Side-chain substitutions in a minibinder against an SsgA family regulator

The target was an SsgA family sporulation and cell division regulator, with this sequence: MSKVVEQVVQARLILSAQRSALLRVTLHYRGEDPLAVRMLFPAEYSLDAETDGQEIEWVFARHLLATGLDTPSGLGDVHIRPTRGHRTMIELRAAEGIALLQFEAAALRRFLWHSYVAVPEGNEHLYLDADGALAQLFG

The starting binder, 65 residues long, had this sequence: DKVIFNVPDKGEIRTLEIPEKDVKVSSQVPNHYYFEVKHNGKTFRFYAEKKGDYYDVLLVQLIKQ

The predicted pose of the binder on its target:
Amino acid sequence: MSKVVEQVVQARLILSAQRSALLRVTLHYRGEDPLAVRMLFPAEYSLDAETDGQEIEWVFARHLLATGLDTPSGLGDVHIRPTRGHRTMIELRAAEGIALLQFEAAALRRFLWHSYVAVPEGNEHLYLDADGALAQLFG
Amino acid sequence: DKVIFNVPDKGEIRTLEIPEKDVKVSSQVPNHYYFEVKHNGKTFRFYAEKKGDYYDVLLVQLIKQ
Repeated sequence: MSKVVEQVVQARLILSAQRSALLRVTLHYRGEDPLAVRMLFPAEYSLDAETDGQEIEWVFARHLLATGLDTPSGLGDVHIRPTRGHRTMIELRAAEGIALLQFEAAALRRFLWHSYVAVPEGNEHLYLDADGALAQLFG
Repeated sequence: DKVIFNVPDKGEIRTLEIPEKDVKVSSQVPNHYYFEVKHNGKTFRFYAEKKGDYYDVLLVQLIKQ
């Protein structure tokens, strides 16, 4: 049985030193993809203005979210760090630019906690088809 | 250059050498890495622990064919 965690949170998109916009971001986690979390953005807030109105999805490691809540983390397209006021900054790097999104840390911790109820930290292997993946890797 | 992974498979440890151009770090915390690895036209996610000059792979997931 597939377990799904979904939580709508508010994020502050930082546009400049004096401009920001509030977004509703959907955080999504699936037990069938236990290593990853997803952030879904409404099409009207797309970083790519040429997108045809579809939701924009970012996929990154659950472990990155967990560690980024406590210490600056991430070398790839997603960087996560704690900031002042019990907030967390998530930086998304794409070809068309960089998005800076500020979240309440508690909302991210609550999502993470629900994801651990679905698939406990350290038990991700129980929800993976390891034999199938290894057969494709070595086959 | 190449990245060296030791991958447990059916009670054995198999060594996999992947060109650096086919390995992307998607996230990193101390001593642990999430890699996206291109191999044989497929993309895998490895959760791995750094062991000096190589990585011990703890989890493998096929994410793209």

The target's site included a helical stretch presenting Leu134, Gln136, Leu137 and Phe138; a patch with Leu35, His125, Leu128 and the acidic Glu32 and Asp33; and a surface around Ala61, His63, Leu64 and Leu75. The binder met them mainly with its strands. No binder was made or assayed, and all structures and binding effects are predictions. Each step altered the running best, initially the starting design.

Step 1, p.Phe44Asn + p.Phe46Ile, replaced two rings on the binder's fifth strand. Both had rested on target Leu137, and Phe44 also on target Gln136. Predicted affinity fell sharply, and the variant could not be placed reliably. Losing aromatic cover over the leucine was a likely cause, though the two effects could not be separated.

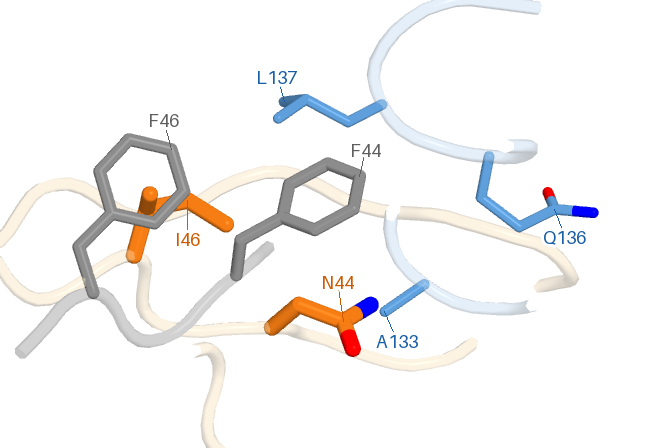
Binder p.Phe44Asn + p.Phe46Ile overlaid on the earlier pose, with old side chains gray, new ones orange, and target Ala133, Gln136 and Leu137 blue. Only one of the repeated predictions is pictured each time, with dashes for its possible hydrogen bonds; only those that persist from model to model count as bonds in the text.

Step 2, p.Leu59Val + p.Leu62Lys, altered the sixth strand, where binder Leu59 touched target Leu35, His125 and Leu128, and binder Leu62 touched target Gln136. Predicted affinity hardly moved, and the pair was not kept. Val59 retained both target leucines and Lys62 still met the glutamine, while a few contacts shifted elsewhere. Reaching target His125 appeared dispensable.

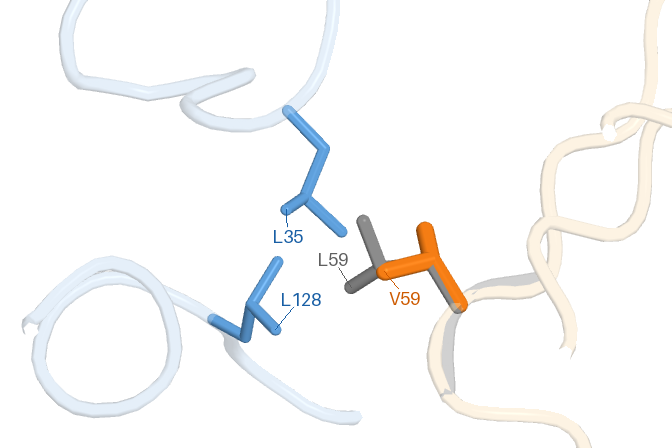
Binder p.Leu59Val, overlaid in the new pose, with target Leu35 and Leu128.

In step 3, p.Arg14Tyr + p.Gln28Arg changed a second-strand residue lying against target Phe138 and a third-strand residue against target Leu75. The calculation strongly disfavored the pair. No dependable bound structure emerged, so contacts could not show whether the new ring or the relocated charge was responsible.

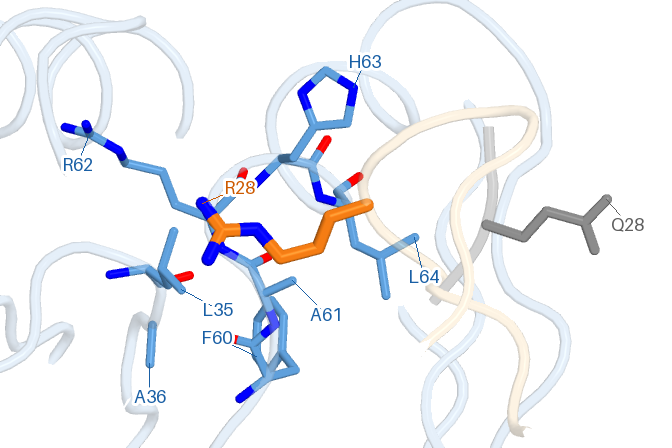
Binder p.Gln28Arg overlaid on the earlier pose, with target Leu35, Ala36 and Phe60 through Leu64.

Step 4 was p.Leu16Tyr + p.Lys42Asn. Binder Leu16, on the second strand, had nestled against target Leu137 and Phe138, and binder Lys42, on the fifth, against target Gln136. The modelled interaction became much weaker and its geometry uncertain. Tyrosine may have crowded the hydrophobic pair, or asparagine may have been too short to replace lysine.

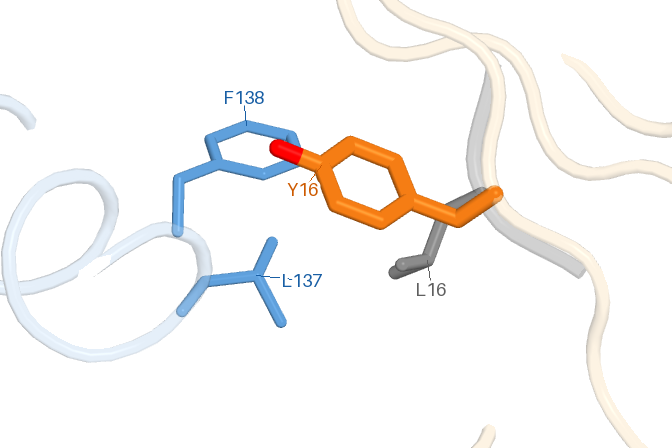
Binder p.Leu16Tyr overlaid on the earlier pose, beside target Leu137 and Phe138.

Step 5, p.Arg14Ile + p.Phe44Trp, exchanged the binder arginine on target Phe138 and the binder ring on target Gln136 and Leu137. Predicted affinity dropped steeply, leaving no trustworthy arrangement to inspect. The larger indole may have fitted poorly against the helix, although loss of the arginine could also have mattered.

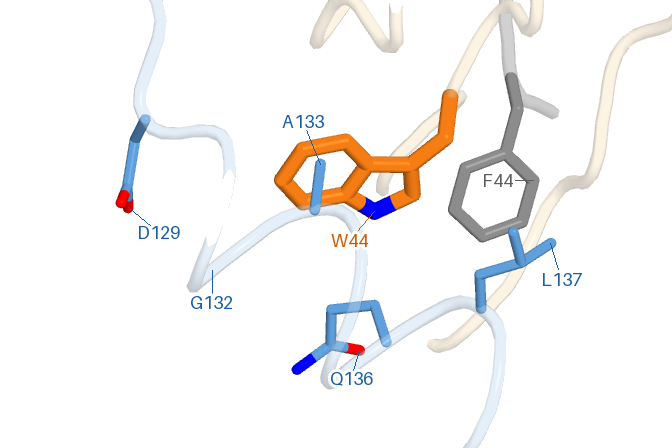
Binder p.Phe44Trp overlaid on the earlier pose, near target Ala133, Gln136 and Leu137.

Step 6, p.Phe44Ile + p.Leu59Glu, changed the same ring along with the binder leucine touching target Leu35, His125 and Leu128. The modelled interaction weakened, and the binder's position was unresolved. A carboxylate among leucines would be costly to strip of water, and isoleucine lacks a broad aromatic face; either could explain the result.

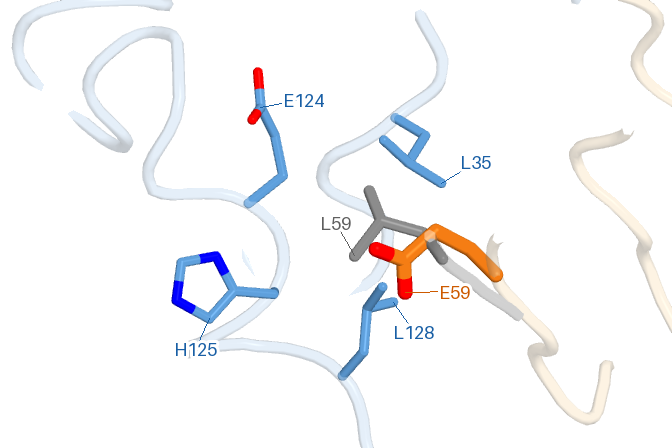
Binder p.Leu59Glu with target Leu35, Glu124, His125 and Leu128.

Step 7 introduced p.Asp9Ile + p.Val25Lys. On the binder's first strand, Asp9 had contacted target Leu134 and Phe138; on its third, Val25 only grazed target Gly76. Predicted affinity fell, and no reliable complex was available to explain why. Offering a hydrophobic side chain to hydrophobic neighbors was not enough in this pairing.

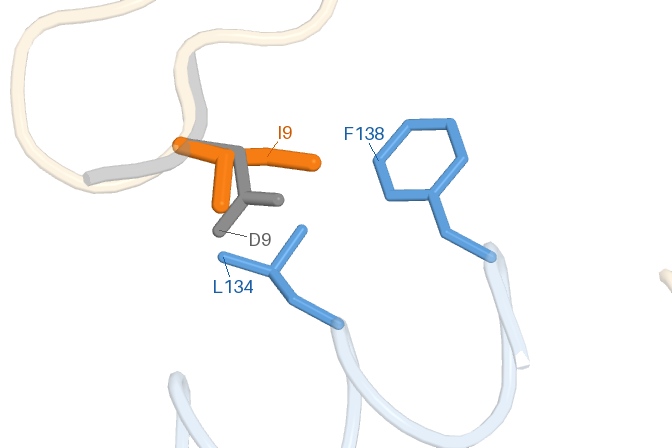
Binder p.Asp9Ile overlaid on the earlier pose, beside target Leu134 and Phe138.

Step 8, p.Arg14Gln + p.Leu59Ile, revisited the binder's contacts with target Phe138 and the target's Leu35 patch. The calculation was essentially indifferent, so the starting design stayed. Binder Gln14 still lay against the phenylalanine, suggesting that positive charge was unnecessary there. Binder Ile59, like valine before it, held target Leu35 and Leu128 without His125.

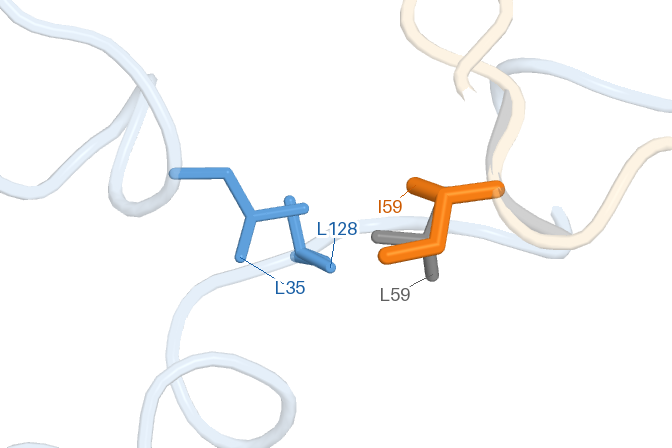
Binder p.Leu59Ile, overlaid in the new pose, with target Leu35 and Leu128.

In step 9, p.Leu16Ile + p.Val29Ser replaced the binder leucine on target Leu137 and Phe138 and a third-strand valine on target His63 and Thr67. Predicted affinity stayed about level, and neither substitution was retained. Binder Ile16 kept both partners, Ser29 merely brushed the histidine, and binder Leu62 gained target Ala133. The valine's contacts seemed to contribute little.

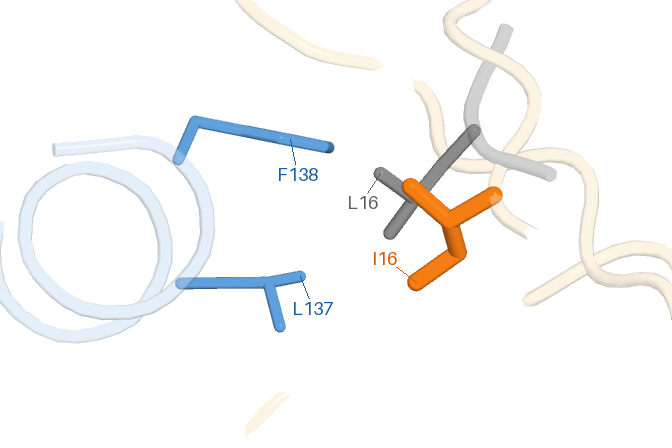
Binder p.Leu16Ile beside target Leu137 and Phe138.

Step 10 was p.Pro30Gly + p.Leu62Glu. Binder Pro30 sat in a loop without lasting target contact, while binder Leu62 leaned on target Gln136. Predicted affinity rose greatly, and this variant became the running best. Gly30 likewise made no steady contact and Glu62 kept the glutamine, but binder Tyr34 gained a hydrogen bond to target His63. A more flexible loop may have let the neighboring strands settle, or glutamate may have suited its polar partner better; neither change was tested alone.

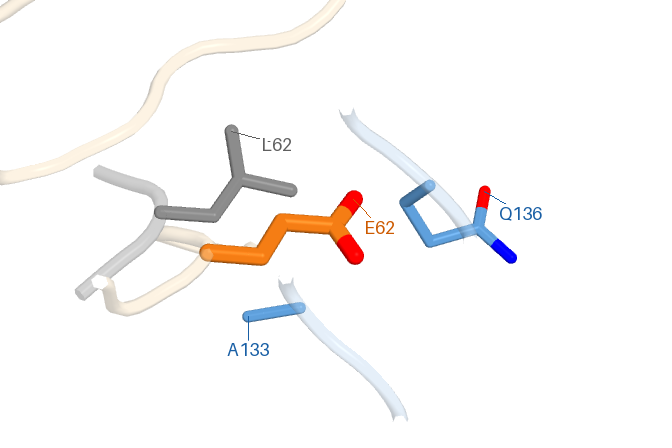
Binder p.Leu62Glu with target Ala133 and Gln136.

Step 11 applied p.Val29Ser + p.Phe44Trp to that design, in which binder Val29 touched target His63, Leu64 and Thr67, and binder Phe44 touched target Gln136 and Leu137. The modelled interaction grew far weaker, with no credible placement. Because the serine had been tolerated in step 9 and the tryptophan had accompanied a large loss in step 5, tryptophan was the likelier cause.

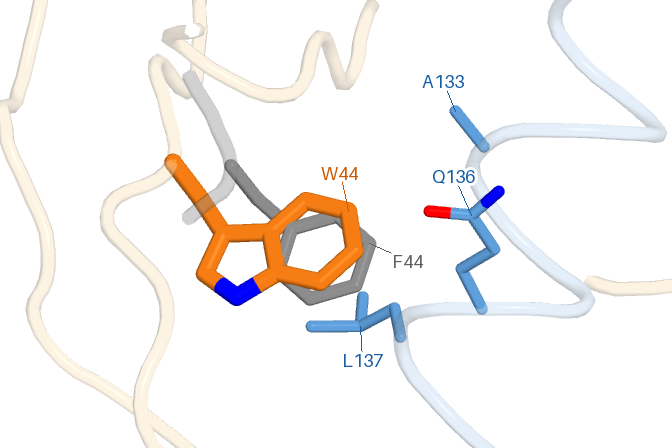
Binder p.Phe44Trp with target Ala133, Gln136 and Leu137.

Step 12, p.Gln28Lys + p.His39Phe, changed the binder glutamine on target Leu75 and a fourth-strand histidine on target Leu137. It was heavily disfavored by the calculation. Both new residues kept those partners, and binder Leu16 and Lys42 gained interactions with the target helix. However, binder Ser27 lost its packing against target Ala61, and binder Tyr34 its hydrogen bond to target His63. The binder may have shifted unfavorably; as in step 3, a positive charge at its position 28 was a suspect.

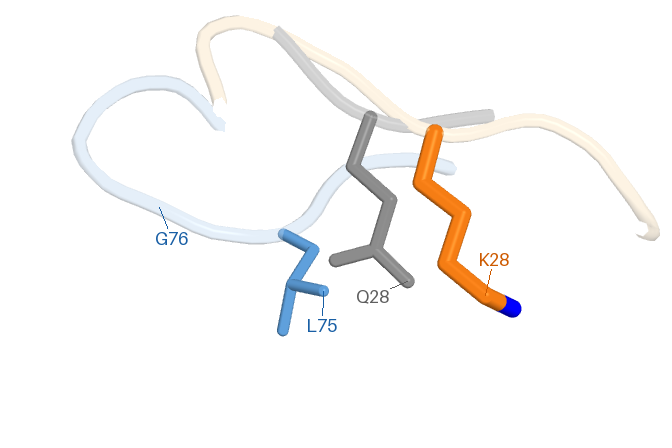
Binder p.Gln28Lys beside target Leu75 and Gly76.

Step 13, p.Gln28Val + p.Gln61Asn, shortened two binder glutamines. The first touched target Leu75; the second, on the sixth strand, hydrogen-bonded to target Asp33 and touched target Leu128. The modelled interaction got stronger, and both substitutions joined the running best. Val28 lay against target Leu75 and formed a backbone-to-backbone hydrogen bond with it. Asn61 kept its leucine contact and bonded instead to the backbone of target Glu32. Valine's preference for extended strands and asparagine's shorter reach could each have helped. Elsewhere, binder Lys42 gained a hydrogen bond to target Gln136, while binder Tyr34 left target His63, so the bond acquired in step 10 was apparently not essential.

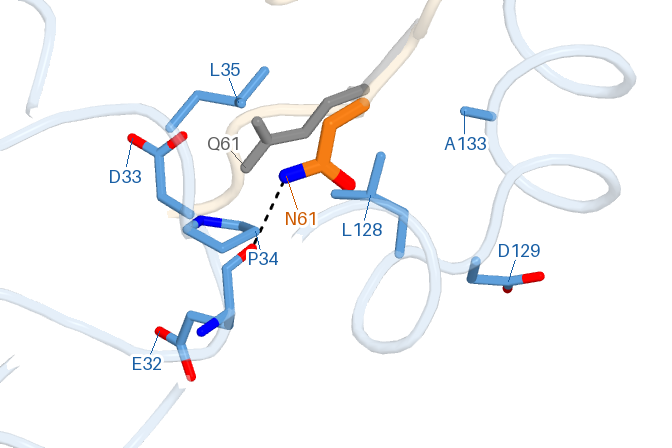
Binder p.Gln61Asn with target Glu32 through Leu35, Leu128, Asp129 and Ala133.

Step 14 was p.Arg45Ile + p.Leu59Phe. Binder Arg45, on the fifth strand, formed a salt bridge with target Asp33 and touched target Leu35 and Ala36, though close to the target's like-charged Arg38. Binder Leu59 also touched target Leu35, along with His125 and Leu128. Predicted affinity plunged, and the binding arrangement became uncertain. Losing the salt bridge, crowding the patch with a ring, or both probably outweighed any relief of repulsion.

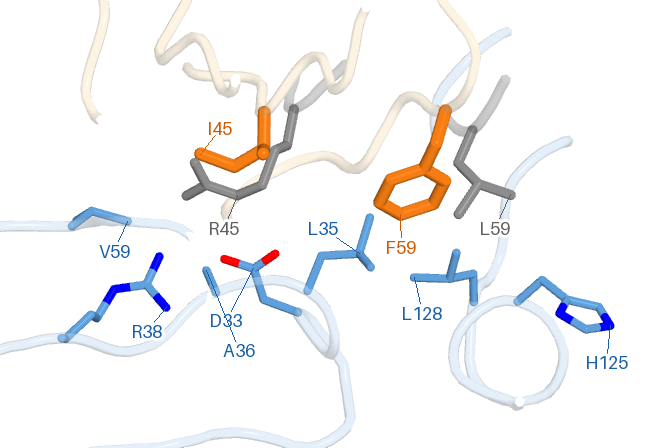
Binder p.Arg45Ile + p.Leu59Phe with target Asp33, Leu35, Arg38, His125 and Leu128.

In step 15, p.Phe44Tyr + p.Arg45Val added a hydroxyl to the binder ring on target Gln136 and Leu137 and removed the arginine paired with target Asp33. The calculation disfavored this by a wide margin and gave no reliable structure. A second large loss without the arginine pointed toward the salt bridge, although burying the hydroxyl might also have been costly.

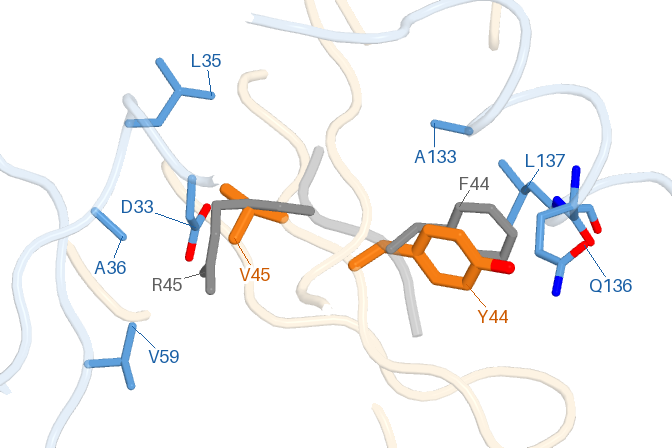
Binder p.Phe44Tyr + p.Arg45Val with target Asp33, Leu35, Gln136 and Leu137.

Step 16, p.Arg14Lys + p.Leu59Tyr, again changed the binder residues on target Phe138 and on target Leu35, His125 and Leu128. Predicted affinity declined. Binder Lys14 preserved its contact, whereas binder Tyr59 kept the latter two partners but lost target Leu35. Since the tolerated valine and isoleucine had both retained that leucine, its loss was a plausible explanation.

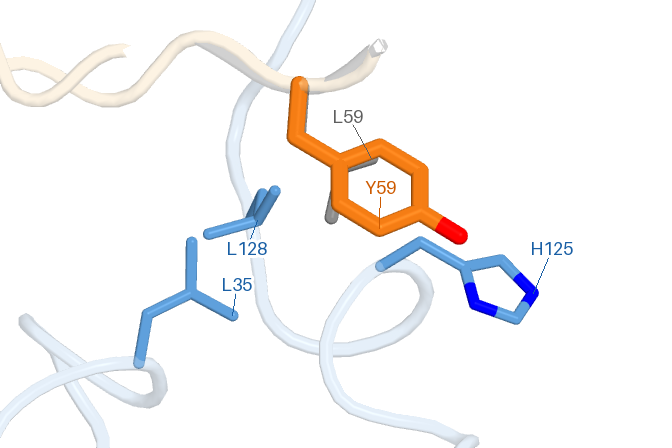
Binder p.Leu59Tyr with target Leu35, His125 and Leu128.

Step 17 was p.Asn40Ser + p.Phe44Val. The binder's loop residue Asn40 had hydrogen-bonded to the backbone of target Leu137, while binder Phe44 covered that leucine and target Gln136. The modelled interaction got weaker. Ser40 lost the bond and only skimmed the glutamine, although Val44 reached target Ala133, Gln136 and Leu137. Among other shifts, binder Lys42 lost its hydrogen bond and binder Leu59 left target Leu35, while binder Glu62 approached the like-charged target Asp129. The smaller side chains may have let the binder settle less favorably.

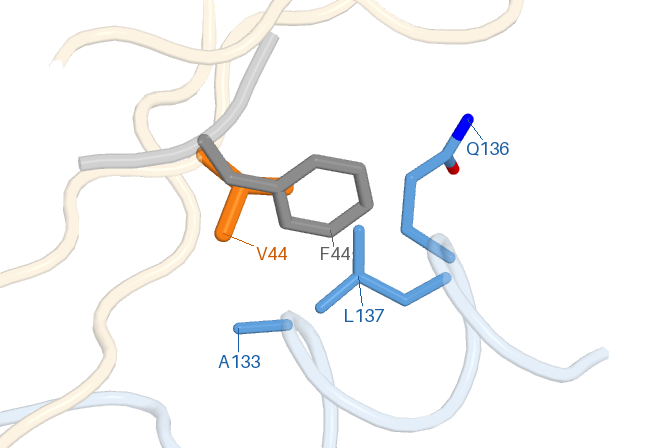
Binder p.Phe44Val with target Ala133, Gln136 and Leu137.

The best design overall was that of step 13, carrying p.Gln28Val + p.Pro30Gly + p.Gln61Asn + p.Leu62Glu. Its interface was modelled with confidence, and its predicted affinity was far above that of the start.

Its sequence was: DKVIFNVPDKGEIRTLEIPEKDVKVSSVVGNHYYFEVKHNGKTFRFYAEKKGDYYDVLLVNEIKQ

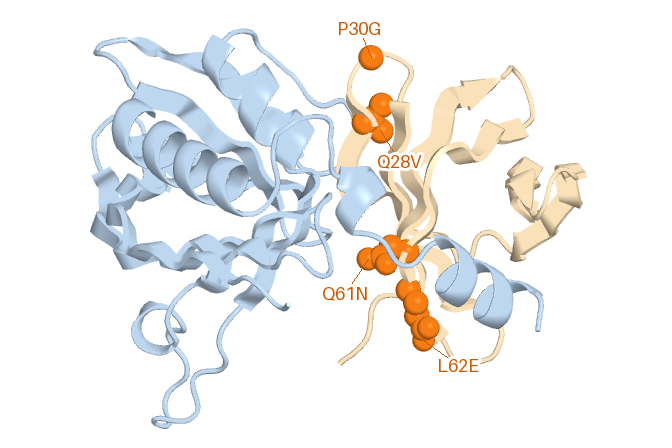
The whole final complex, with the target pale blue, the binder pale orange and side chains differing from the start as orange spheres.

The predictions favored a binder that covered target Leu137 with Phe44, Phe46, His39 and an aliphatic residue at position 16, with binder Asn40 and Lys42 supplying hydrogen bonds alongside. They favored binder Arg45 opposite target Asp33, and leucine, isoleucine or valine at binder position 59 against target Leu35 and Leu128. Binder position 14 accepted glutamine as well as arginine against target Phe138. The gains came in pairs: binder Gly30 with Glu62, and binder Val28 with Asn61, the latter two both bonding to the target's backbone. The calculation disfavored every variant that replaced binder Phe44 or Arg45, put a positive charge at position 28, an aromatic ring at 16 or 59, or an acid at 59. Because substitutions always came in pairs, each of these single-position preferences remained an inference.